# Reshaping an antibody against a DUF4177 protein

The target is a bacterial DUF4177 domain-containing protein: MRYKVVELSIVTDDNIEEVLNTWTPRGWTFESLHFAMGTGSKRPSMAFLFFVRSRDDTSEAGELLGEEGEL

The starting antibody Fv, with heavy (HC) and light (LC) chains each numbered sequentially: VH: EVQLLESGGGLVRPGGSLRLSCAASEFTFSSYYMVWVRQAPGKGLEWVSAISKDGSSTYYADSVKSRFTISRDNSKNTLYLQMNSLRAEDTAVYYCARAETLVPDLFDLWGRGTLVTVSS VL: QSVLTQPPSVSAAPGQKVAVSCSGSSSNIENNEVSWYQQLPGTAPKLLIYDNNKRPSGIPDRFSGSKSGTSATLGITGLQTGDEADYYCGTQGKDAFVLVFGGGTRLTVL

Computed backbone of the complex, before any changes:
């Protein structure tokens, strides 16, 4: 098991969604989300997203030829 | 043509201020994250700041926090960098760049840069 | 000091090949995607490789990227004198939206 932890210093639904949609298609499975709260704050000051991937899923020995289409 | 063009660079004394602009043309500016990257003379690239598509979130390198402010005006297709309390080590060519995503970084269009010189 | 380490320079003759390395850690290179930028003398940087090994439209296939563990590599084959430039790797830093570049590698074509 390999873990990836993504830190967010600006915690919004849009930022959380972007991180989730960035890494799950790349073979990372979302595991948990944890918030850090400031003293007296009603909203989190930090968030930490935990992802897991099997070490077998981390093989990145792909073709050296780029794919056209997105850029 | 699809392009970014920086302006507002120049010579300024230490402790002074400058405001850089980056004008976008021929693409949907509001669909992109925008970044500032700088390069001191003879040195490498240093990421400076980023701003979200709607301008609601801003990010800064530690070296410029509290001194620099990134902003954008999507109605004018313009990115800004307000630089205060300038130091000699801020001397660099400042590039703006666009990214469809910041994670991972995809800076597929860069401006030509504008030179900022901080000197007595 | 860059958290991504590149050799300061590499060189080879026209027609040969080179590799430019970029060394980091599990928290940057291994777990994130790597990009490469070319900066020709007197010009702005240009995106060369993204997502470790993908080329944008217009980049010839003699440019390639790969990643293994905490190290990424830019490969250039069929070197031309016009490839003489500085090359930078980039990836995500610790925060989701904080970015880092390597220190750069000067390629000389002799």
């Amino acid at each position: 098991m390999r873990y990836k932890v993504v830190e967010l210093s600006i915690v919004t639904d849009d930022n959380i969604e972007e991180v989730l949609n960035t890494w799950t298609p790349r073979g990372w499975t979302f595991e948990s989300l944890h918030f850090a709260m400031g003293t007296g704050s009603k909203r989190p000051s930090m968030a930490f997203l935990f992802f897991v991937r099997s070490r077998d899923d981390t093989s990145e020995a792909g073709e050296l030829l780029g794919e056209e289409g997105e850029l | 043509e699809v392009q970014l063009l920086e302006s507002g660079g120049g010579l300024v004394r230490p402790g002074g201020s400058l405001r850089l602009s980056c004008a976008a043309s021929e693409f949907t500016f509001s669909s992109y994250y925008m970044v500032w990257v700088r390069q001191a003379p003879g040195k490498g690239l240093e990421w400076v700041s980023a701003i979200s598509k709607d301008g609601s979130s801003t990010y800064y390198a530690d070296s410029v926090k509290s001194r620099f402010t990134i902003s954008r005006d999507n109605s004018k297709n313009t990115l800004y960098l307000q630089m205060n309390s300038l130091r000699a080590e801020d001397t660099a060519v400042y590039y703006c760049a666009r990214a469809e995503t910041l994670v991972p970084d995809l800076f597929d269009l860069w401006g030509r840069g504008t030179l900022v010189t901080v000197s007595s | 000091q860059s958290v991504l380490t590149q050799p300061p320079s590499v060189s080879a003759a026209p027609g040969q090949k080179v590799a430019v390395s970029c060394s980091g850690s599990s928290s940057n290179i291994e777990n994130n995607e790597v990009s490469w930028y070319q900066q020709l003398p007197g010009t702005a940087p240009k995106l060369l490789i993204y997502d470790n090994n993908k080329r944008p439209s217009g980049i010839p296939d003699r440019f390639s990227g790969s990643k293994s563990g905490t190290s990424a590599t830019l490969g250039i084959t069929g070197l031309q004198t016009g490839d003489e430039a500085d090359y930078y790797c980039g990836t995500q830093g610790k925060d989701a939206f904080v970015l880092v570049f390597g220190g750069g590698t000067r390629l000389t074509v002799l």

Every structure and binding outcome here is computed; nothing has been measured.

## Trial 1

HC Pro104, in CDR-H3, rests against target Arg26. What does p.Pro104Lys do to binding?

Result: It enhances predicted binding, giving a new lead. Lysine packs on target Trp23, despite the nearby positive Arg26. HC Thr101 gains a hydrogen bond to target Glu18, while HC Val103 trades one to Thr22 for packing on Val19. Removing proline may let the loop settle better.

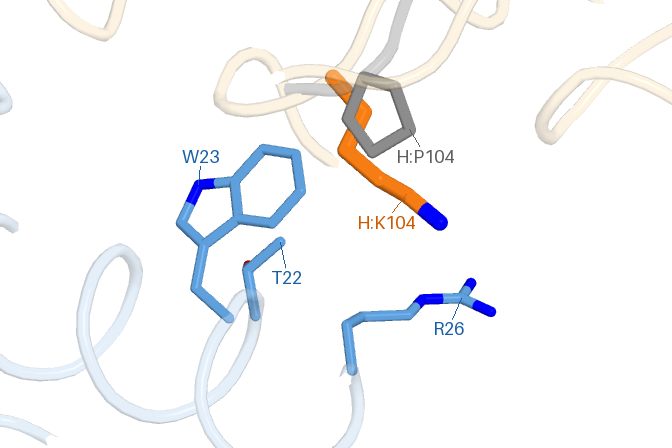
HC p.Pro104Lys (old side chain gray, new orange) with target Thr22, Trp23 and Arg26 (blue). Dashes in these pictures mark polar contacts in a single prediction; some don't hold up in repeat predictions, and the text doesn't count them.

## Trial 2

LC Asn31 hydrogen-bonds to target Tyr3 and Lys4 and packs on Lys4 and Trp28. LC Arg55 holds the target's tail at Gly66–Gly69, and LC Asp95 bonds to target Ser9. LC p.Asn31Asp/p.Arg55His/p.Asp95Thr: keep or toss?

Result: Toss; predicted binding worsens sharply. Asp31 gains a salt bridge to target Arg2 but, lacking an amide to donate from, loses the Tyr3 backbone bond. His55 releases the tail, and Thr95 moves to target Glu7. The blame cannot be apportioned.

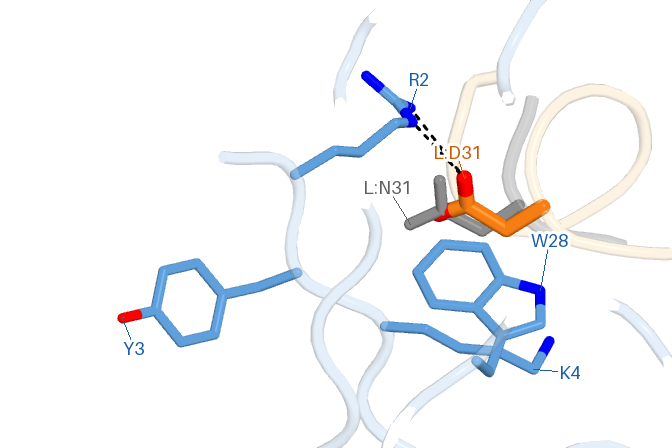
LC p.Asn31Asp with target Arg2, Tyr3, Lys4 and Trp28.

## Trial 3

LC Ser57, in CDR-L2, pairs backbones with target Leu71. Is p.Ser57Val likely to strengthen binding?

Result: No, probably neutral, so the lead stands. Valine preserves the bond and adds packing on Leu71, perhaps offset by tail contacts lost elsewhere.

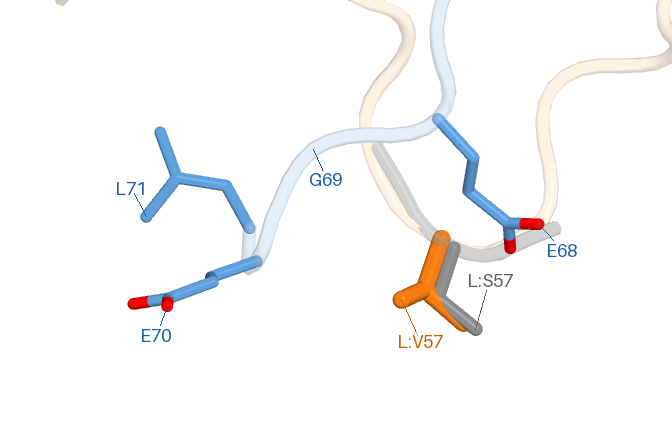
LC p.Ser57Val with target Glu68 through Leu71.

## Trial 4

In CDR-L3, LC Gln92 grazes target Lys4, Val6 and Trp23, LC Lys94 packs on target Glu7, and LC Asp95 bonds to Ser9. How does LC p.Gln92Thr/p.Lys94Val/p.Asp95Lys affect binding?

Result: Predicted binding improves, and all three carry forward. Thr92 makes no lasting contact, Val94 packs on target Val5 and pairs backbones with Glu7, and Lys95 leaves Ser9 to lie against Glu7. Valine's preference for extended backbones may suit this target strand, as may lysine beside an acid, but neither is tested alone.

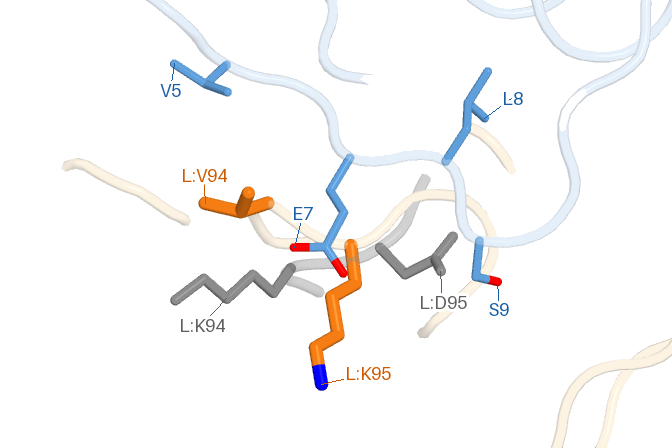
LC p.Lys94Val/p.Asp95Lys with target Val5, Glu7, Leu8 and Ser9.

## Trial 5

LC Asn31, in CDR-L1, meets the target strand at Tyr3 and Lys4, beside Trp28. Keep or toss p.Asn31Gly?

Result: Toss; predicted binding falls steeply. Only glycine's backbone bond to Lys4 remains. The lost Tyr3 bond and packing suggest that the side chain anchors this loop.

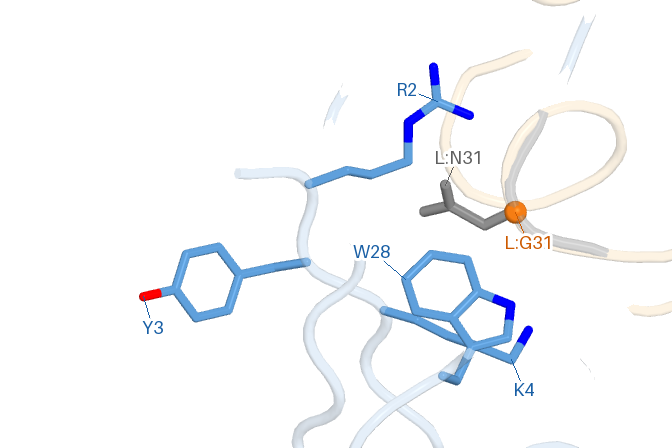
LC p.Asn31Gly with target Arg2, Tyr3, Lys4 and Trp28.

## Trial 6

Is LC p.Asn31Lys, at that same contact with target Tyr3, Lys4 and Trp28, likely to strengthen binding?

Result: No, it probably weakens it greatly, and no reliable complex emerges. A long, positive side chain plausibly sits poorly near target Arg2 and Lys4.

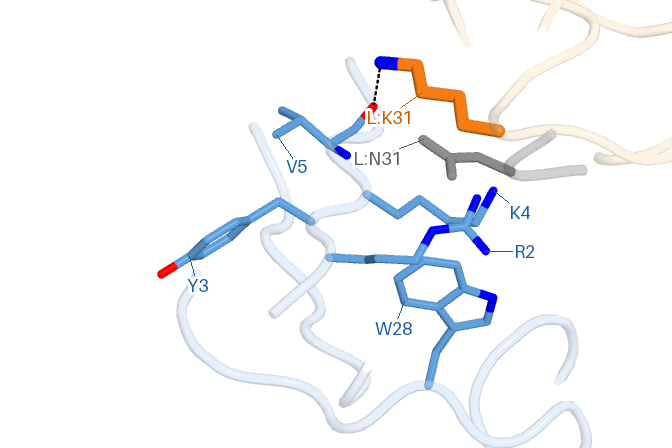
LC p.Asn31Lys with target Arg2 through Val5 and Trp28.

## Trial 7

LC Asn31 donates a hydrogen bond to the target Tyr3 backbone. What does p.Asn31His do to binding?

Result: It impairs predicted binding, though less than glycine or lysine. Histidine retains asparagine's contacts, which may limit the damage. Elsewhere, HC Val103 loses target Trp23, but the contacts do not clearly explain the decline.

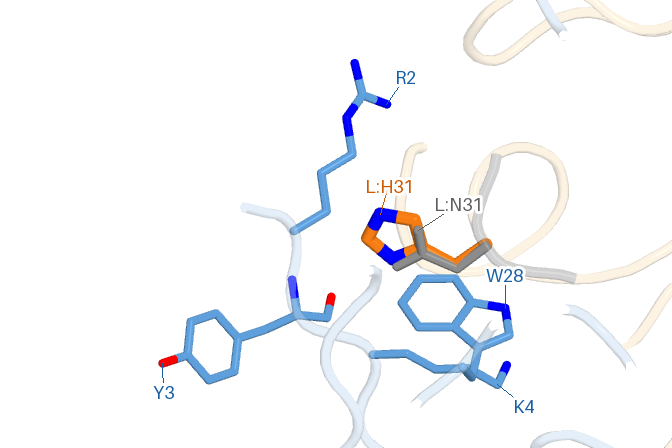
LC p.Asn31His with target Arg2, Tyr3, Lys4 and Trp28.

## Trial 8

HC Tyr59, in CDR-H2, packs on target Ile10 and hydrogen-bonds to Asn15. Keep or toss p.Tyr59Gln?

Result: Toss; predicted binding worsens. Glutamine gives up both contacts for a bond to target Ser9. HC Ser57 picks up Asn15, so the missing aromatic cover over hydrophobic Ile10 seems the likelier cost.

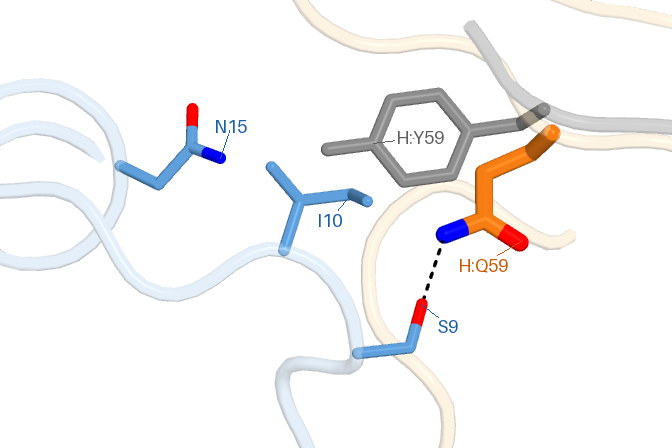
HC p.Tyr59Gln with target Ser9, Ile10 and Asn15.

## Trial 9

LC Asn32, in CDR-L1, hydrogen-bonds to target Lys4 and packs on Trp23. Is p.Asn32Lys likely to strengthen binding?

Result: No, it probably weakens it severely, leaving no dependable binding arrangement. Asparagine can accept a hydrogen bond from Lys4, whereas another lysine cannot and presumably repels it.

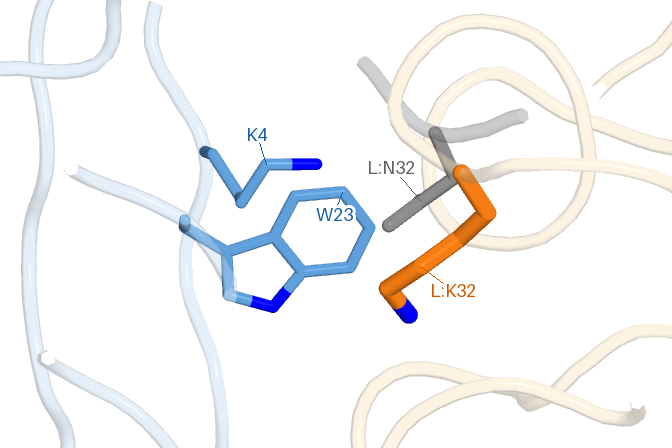
LC p.Asn32Lys with target Lys4 and Trp23.

## Trial 10

HC Tyr59 touches target Ile10 and Asn15, HC Asp108 brushes target Leu71, and LC Arg55 holds the tail. What do HC p.Tyr59Trp/p.Asp108Glu and LC p.Arg55Thr do together?

Result: They leave predicted binding about unchanged and are not retained. Trp59 still covers Ile10, while HC Ser57 takes over Asn15. Glu108 and Thr55 have no stable target contact. Unless effects cancel, another aromatic serves at HC 59 and these tail contacts are dispensable.

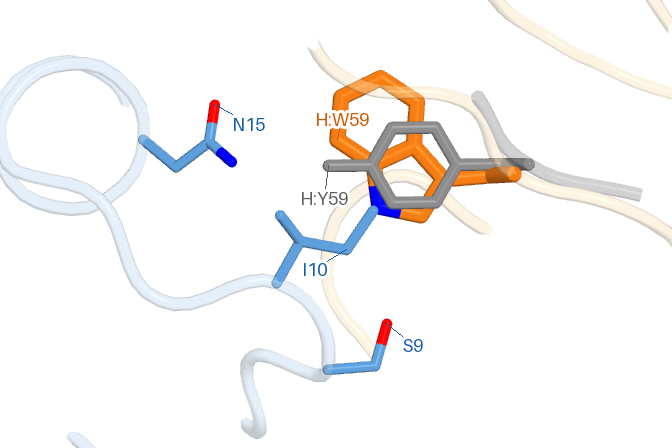
HC p.Tyr59Trp with target Ser9, Ile10 and Asn15.

## Trial 11

HC Tyr59 meets target Ile10 and Asn15, HC Thr101 bonds to target Glu18, and LC Asn31 holds the target strand. HC p.Tyr59Arg/p.Thr101Asp with LC p.Asn31Pro: keep or toss?

Result: Toss; predicted binding is far worse, with no trustworthy pose. Arginine removes an aromatic ring, aspartate could repel Glu18, and proline offers no hydrogen-bond donor. Any could be responsible.

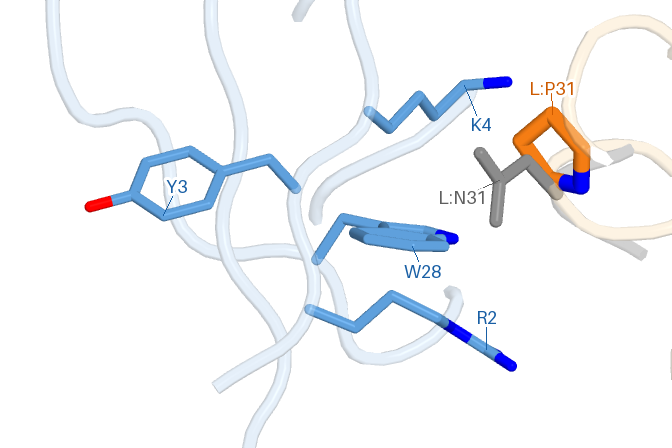
LC p.Asn31Pro, laid onto the earlier design's pose, with target Arg2, Tyr3, Lys4 and Trp28.

## Trial 12

HC Thr101, in CDR-H3, hydrogen-bonds to Glu18 on the target helix. Is p.Thr101Arg likely to strengthen binding?

Result: No, it probably weakens it substantially. Despite the complementary charge, arginine only skims target Glu18 and Thr22, and several LC contacts loosen. It may be too long to use threonine's close-range partner.

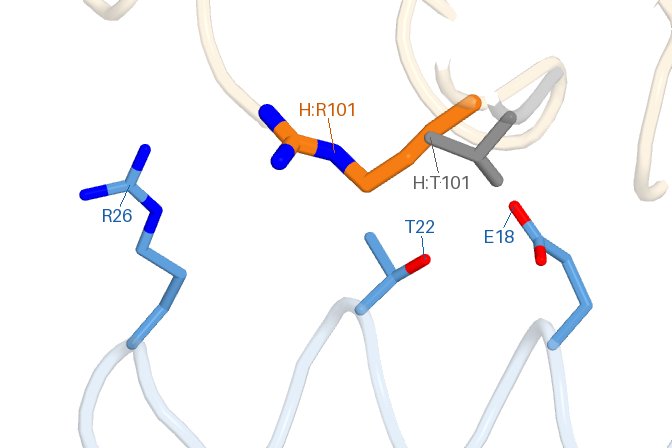
HC p.Thr101Arg with target Glu18, Thr22 and Arg26.

## Trial 13

HC Tyr33, in CDR-H1, packs on target Glu18. How does p.Tyr33Gly affect binding?

Result: It enhances predicted binding and joins the current lead. Glycine makes no steady contact; HC Ser57 bonds to target Asn15, and HC Asp54 approaches the like-charged target Asp14. These contacts hardly explain the gain, though removing the ring might relieve crowding around Glu18.

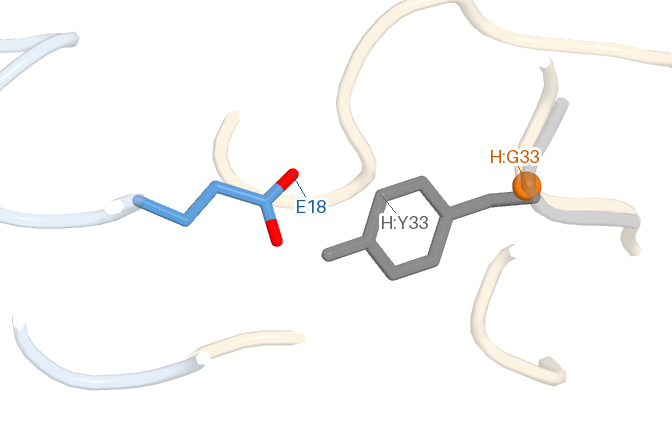
HC p.Tyr33Gly with target Glu18.

## Trial 14

HC Thr58, in CDR-H2, just brushes target Ile10. Keep or toss p.Thr58Pro?

Result: Either; predicted binding is essentially unaffected, and threonine stays. Proline is equally peripheral, which probably explains the tolerance. A new backbone bond from HC Leu102 to target Glu18 brings no evident benefit.

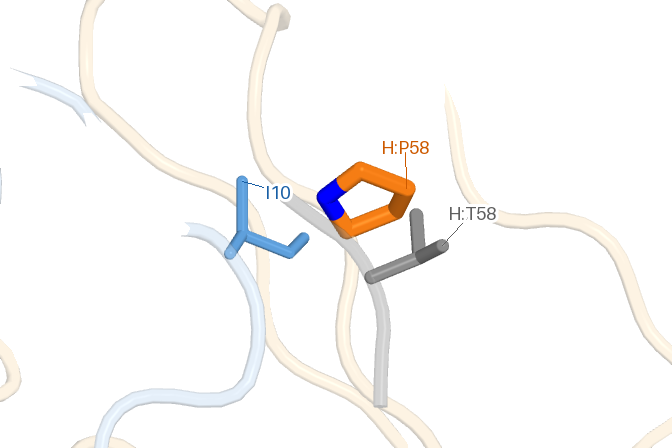
HC p.Thr58Pro with target Ile10.

## Trial 15

LC Asn31 bonds to target Tyr3 and Lys4, LC Asn53 skims the target's tail, and LC Lys54 packs on target Gly69 near Arg26. Is LC p.Asn31Phe/p.Asn53Gly/p.Lys54Asn likely to strengthen binding?

Result: No, it probably weakens it considerably, and the pose shifts. Phe31 packs on target Arg2, Lys4 and Trp28 but loses the Tyr3 bond, while Gly53 and Asn54 disengage. Packing may be no substitute for that bond, although the tail losses confound the comparison.

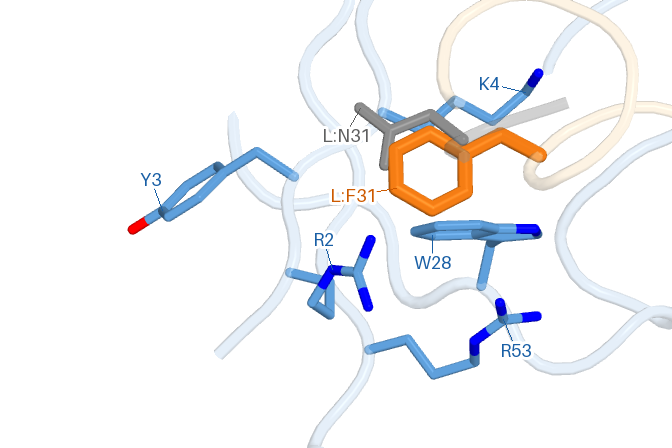
LC p.Asn31Phe with target Arg2, Tyr3, Lys4, Trp28 and Arg53.

## Trial 16

HC Val103 nestles among target Glu18, Val19, Thr22 and Trp23, HC Lys104 packs on the last two, and LC Asn53 grazes the tail. What do HC p.Val103Tyr/p.Lys104Asn and LC p.Asn53Trp do to binding?

Result: They badly impair predicted binding, and no convincing complex forms. Added bulk or lost helix packing could be responsible, but the causes are entangled.

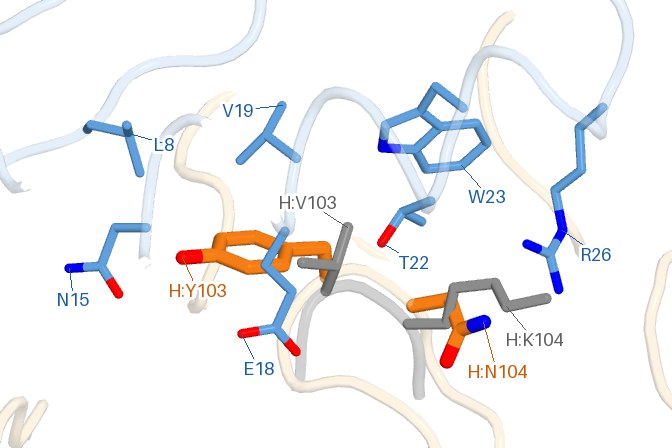
HC p.Val103Tyr/p.Lys104Asn with target Leu8, Asn15, Glu18, Val19, Thr22, Trp23 and Arg26.

## Trial 17

HC Leu102 lightly touches target Glu18, while LC Asn31 and LC Val94 hold the target strand at Tyr3–Lys4 and Val5/Glu7. HC p.Leu102Phe with LC p.Asn31Ser/p.Val94Pro: keep or toss?

Result: Toss; predicted binding drops sharply, without a reliable pose. Serine may fall short of Tyr3, and proline may disrupt backbone pairing with Glu7. No replacement, including phenylalanine, can be singled out.

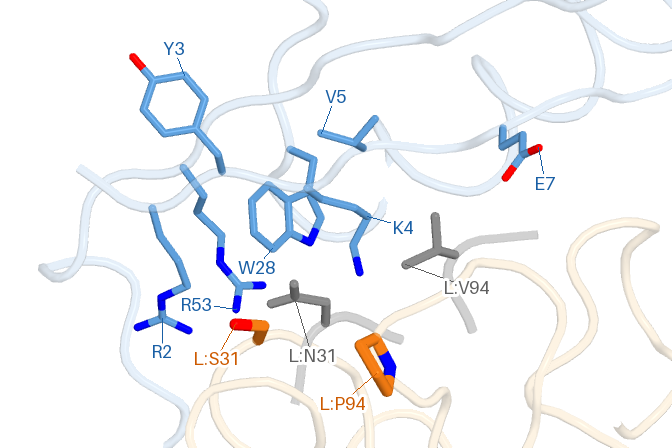
LC p.Asn31Ser/p.Val94Pro with target Arg2 through Val5, Glu7, Trp28 and Arg53.

## Trial 18

HC Val103 sits against target Glu18, Val19, Thr22 and Trp23. Is p.Val103Tyr alone likely to strengthen binding?

Result: No, it probably weakens it greatly. Tyrosine keeps Glu18 and Val19 but reaches toward target Leu8, abandoning Thr22 and Trp23. The ring appears too large for valine's niche, which could also account for trial 16.

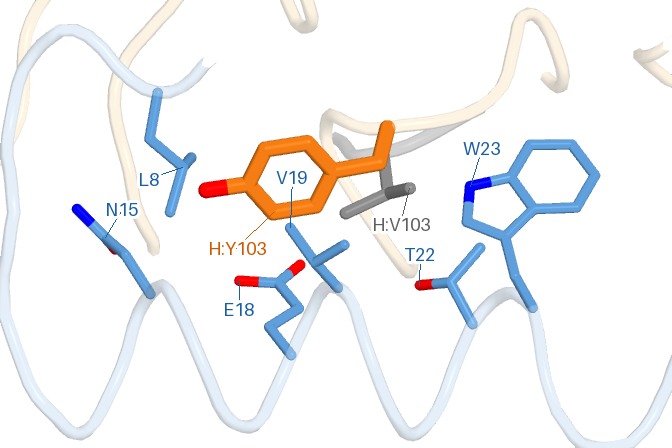
HC p.Val103Tyr with target Leu8, Asn15, Glu18, Val19, Thr22 and Trp23.

## What the target wants

The best design, from trial 13, carries HC p.Tyr33Gly/p.Pro104Lys and LC p.Gln92Thr/p.Lys94Val/p.Asp95Lys. Its predicted binding is far better than the starting design's, with moderate confidence in the interface.

Its sequence: VH: EVQLLESGGGLVRPGGSLRLSCAASEFTFSSYGMVWVRQAPGKGLEWVSAISKDGSSTYYADSVKSRFTISRDNSKNTLYLQMNSLRAEDTAVYYCARAETLVKDLFDLWGRGTLVTVSS VL: QSVLTQPPSVSAAPGQKVAVSCSGSSSNIENNEVSWYQQLPGTAPKLLIYDNNKRPSGIPDRFSGSKSGTSATLGITGLQTGDEADYYCGTTGVKAFVLVFGGGTRLTVL

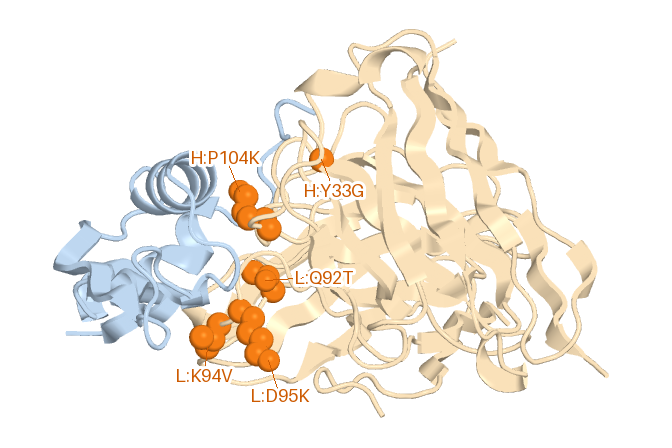
The final complex, with target pale blue, binder pale orange and side chains differing from the start as orange spheres.

Along the target's first strand, the predictions favor compact amides: LC Asn31 for the Tyr3 backbone and LC Asn32 for Lys4. LC Val94 and Ala96 pair backbones with target Glu7, with LC Lys95 alongside. Acidic LC Glu30 meets target Arg2, and LC Glu33 and Asp51 meet Arg26, though these salt bridges go untested.

Around the target helix, they favor small, polar HC Thr101 at Glu18, compact, hydrophobic HC Val103 at Val19 and Trp23, lysine over proline at HC 104, and glycine over tyrosine at HC 33. Target Ile10 appears to want an aromatic at HC 59, while contacts with the tail seem more negotiable.

The predictions argue against replacing LC Asn31, putting lysine near target Lys4, and adding bulk at HC 101 or 103.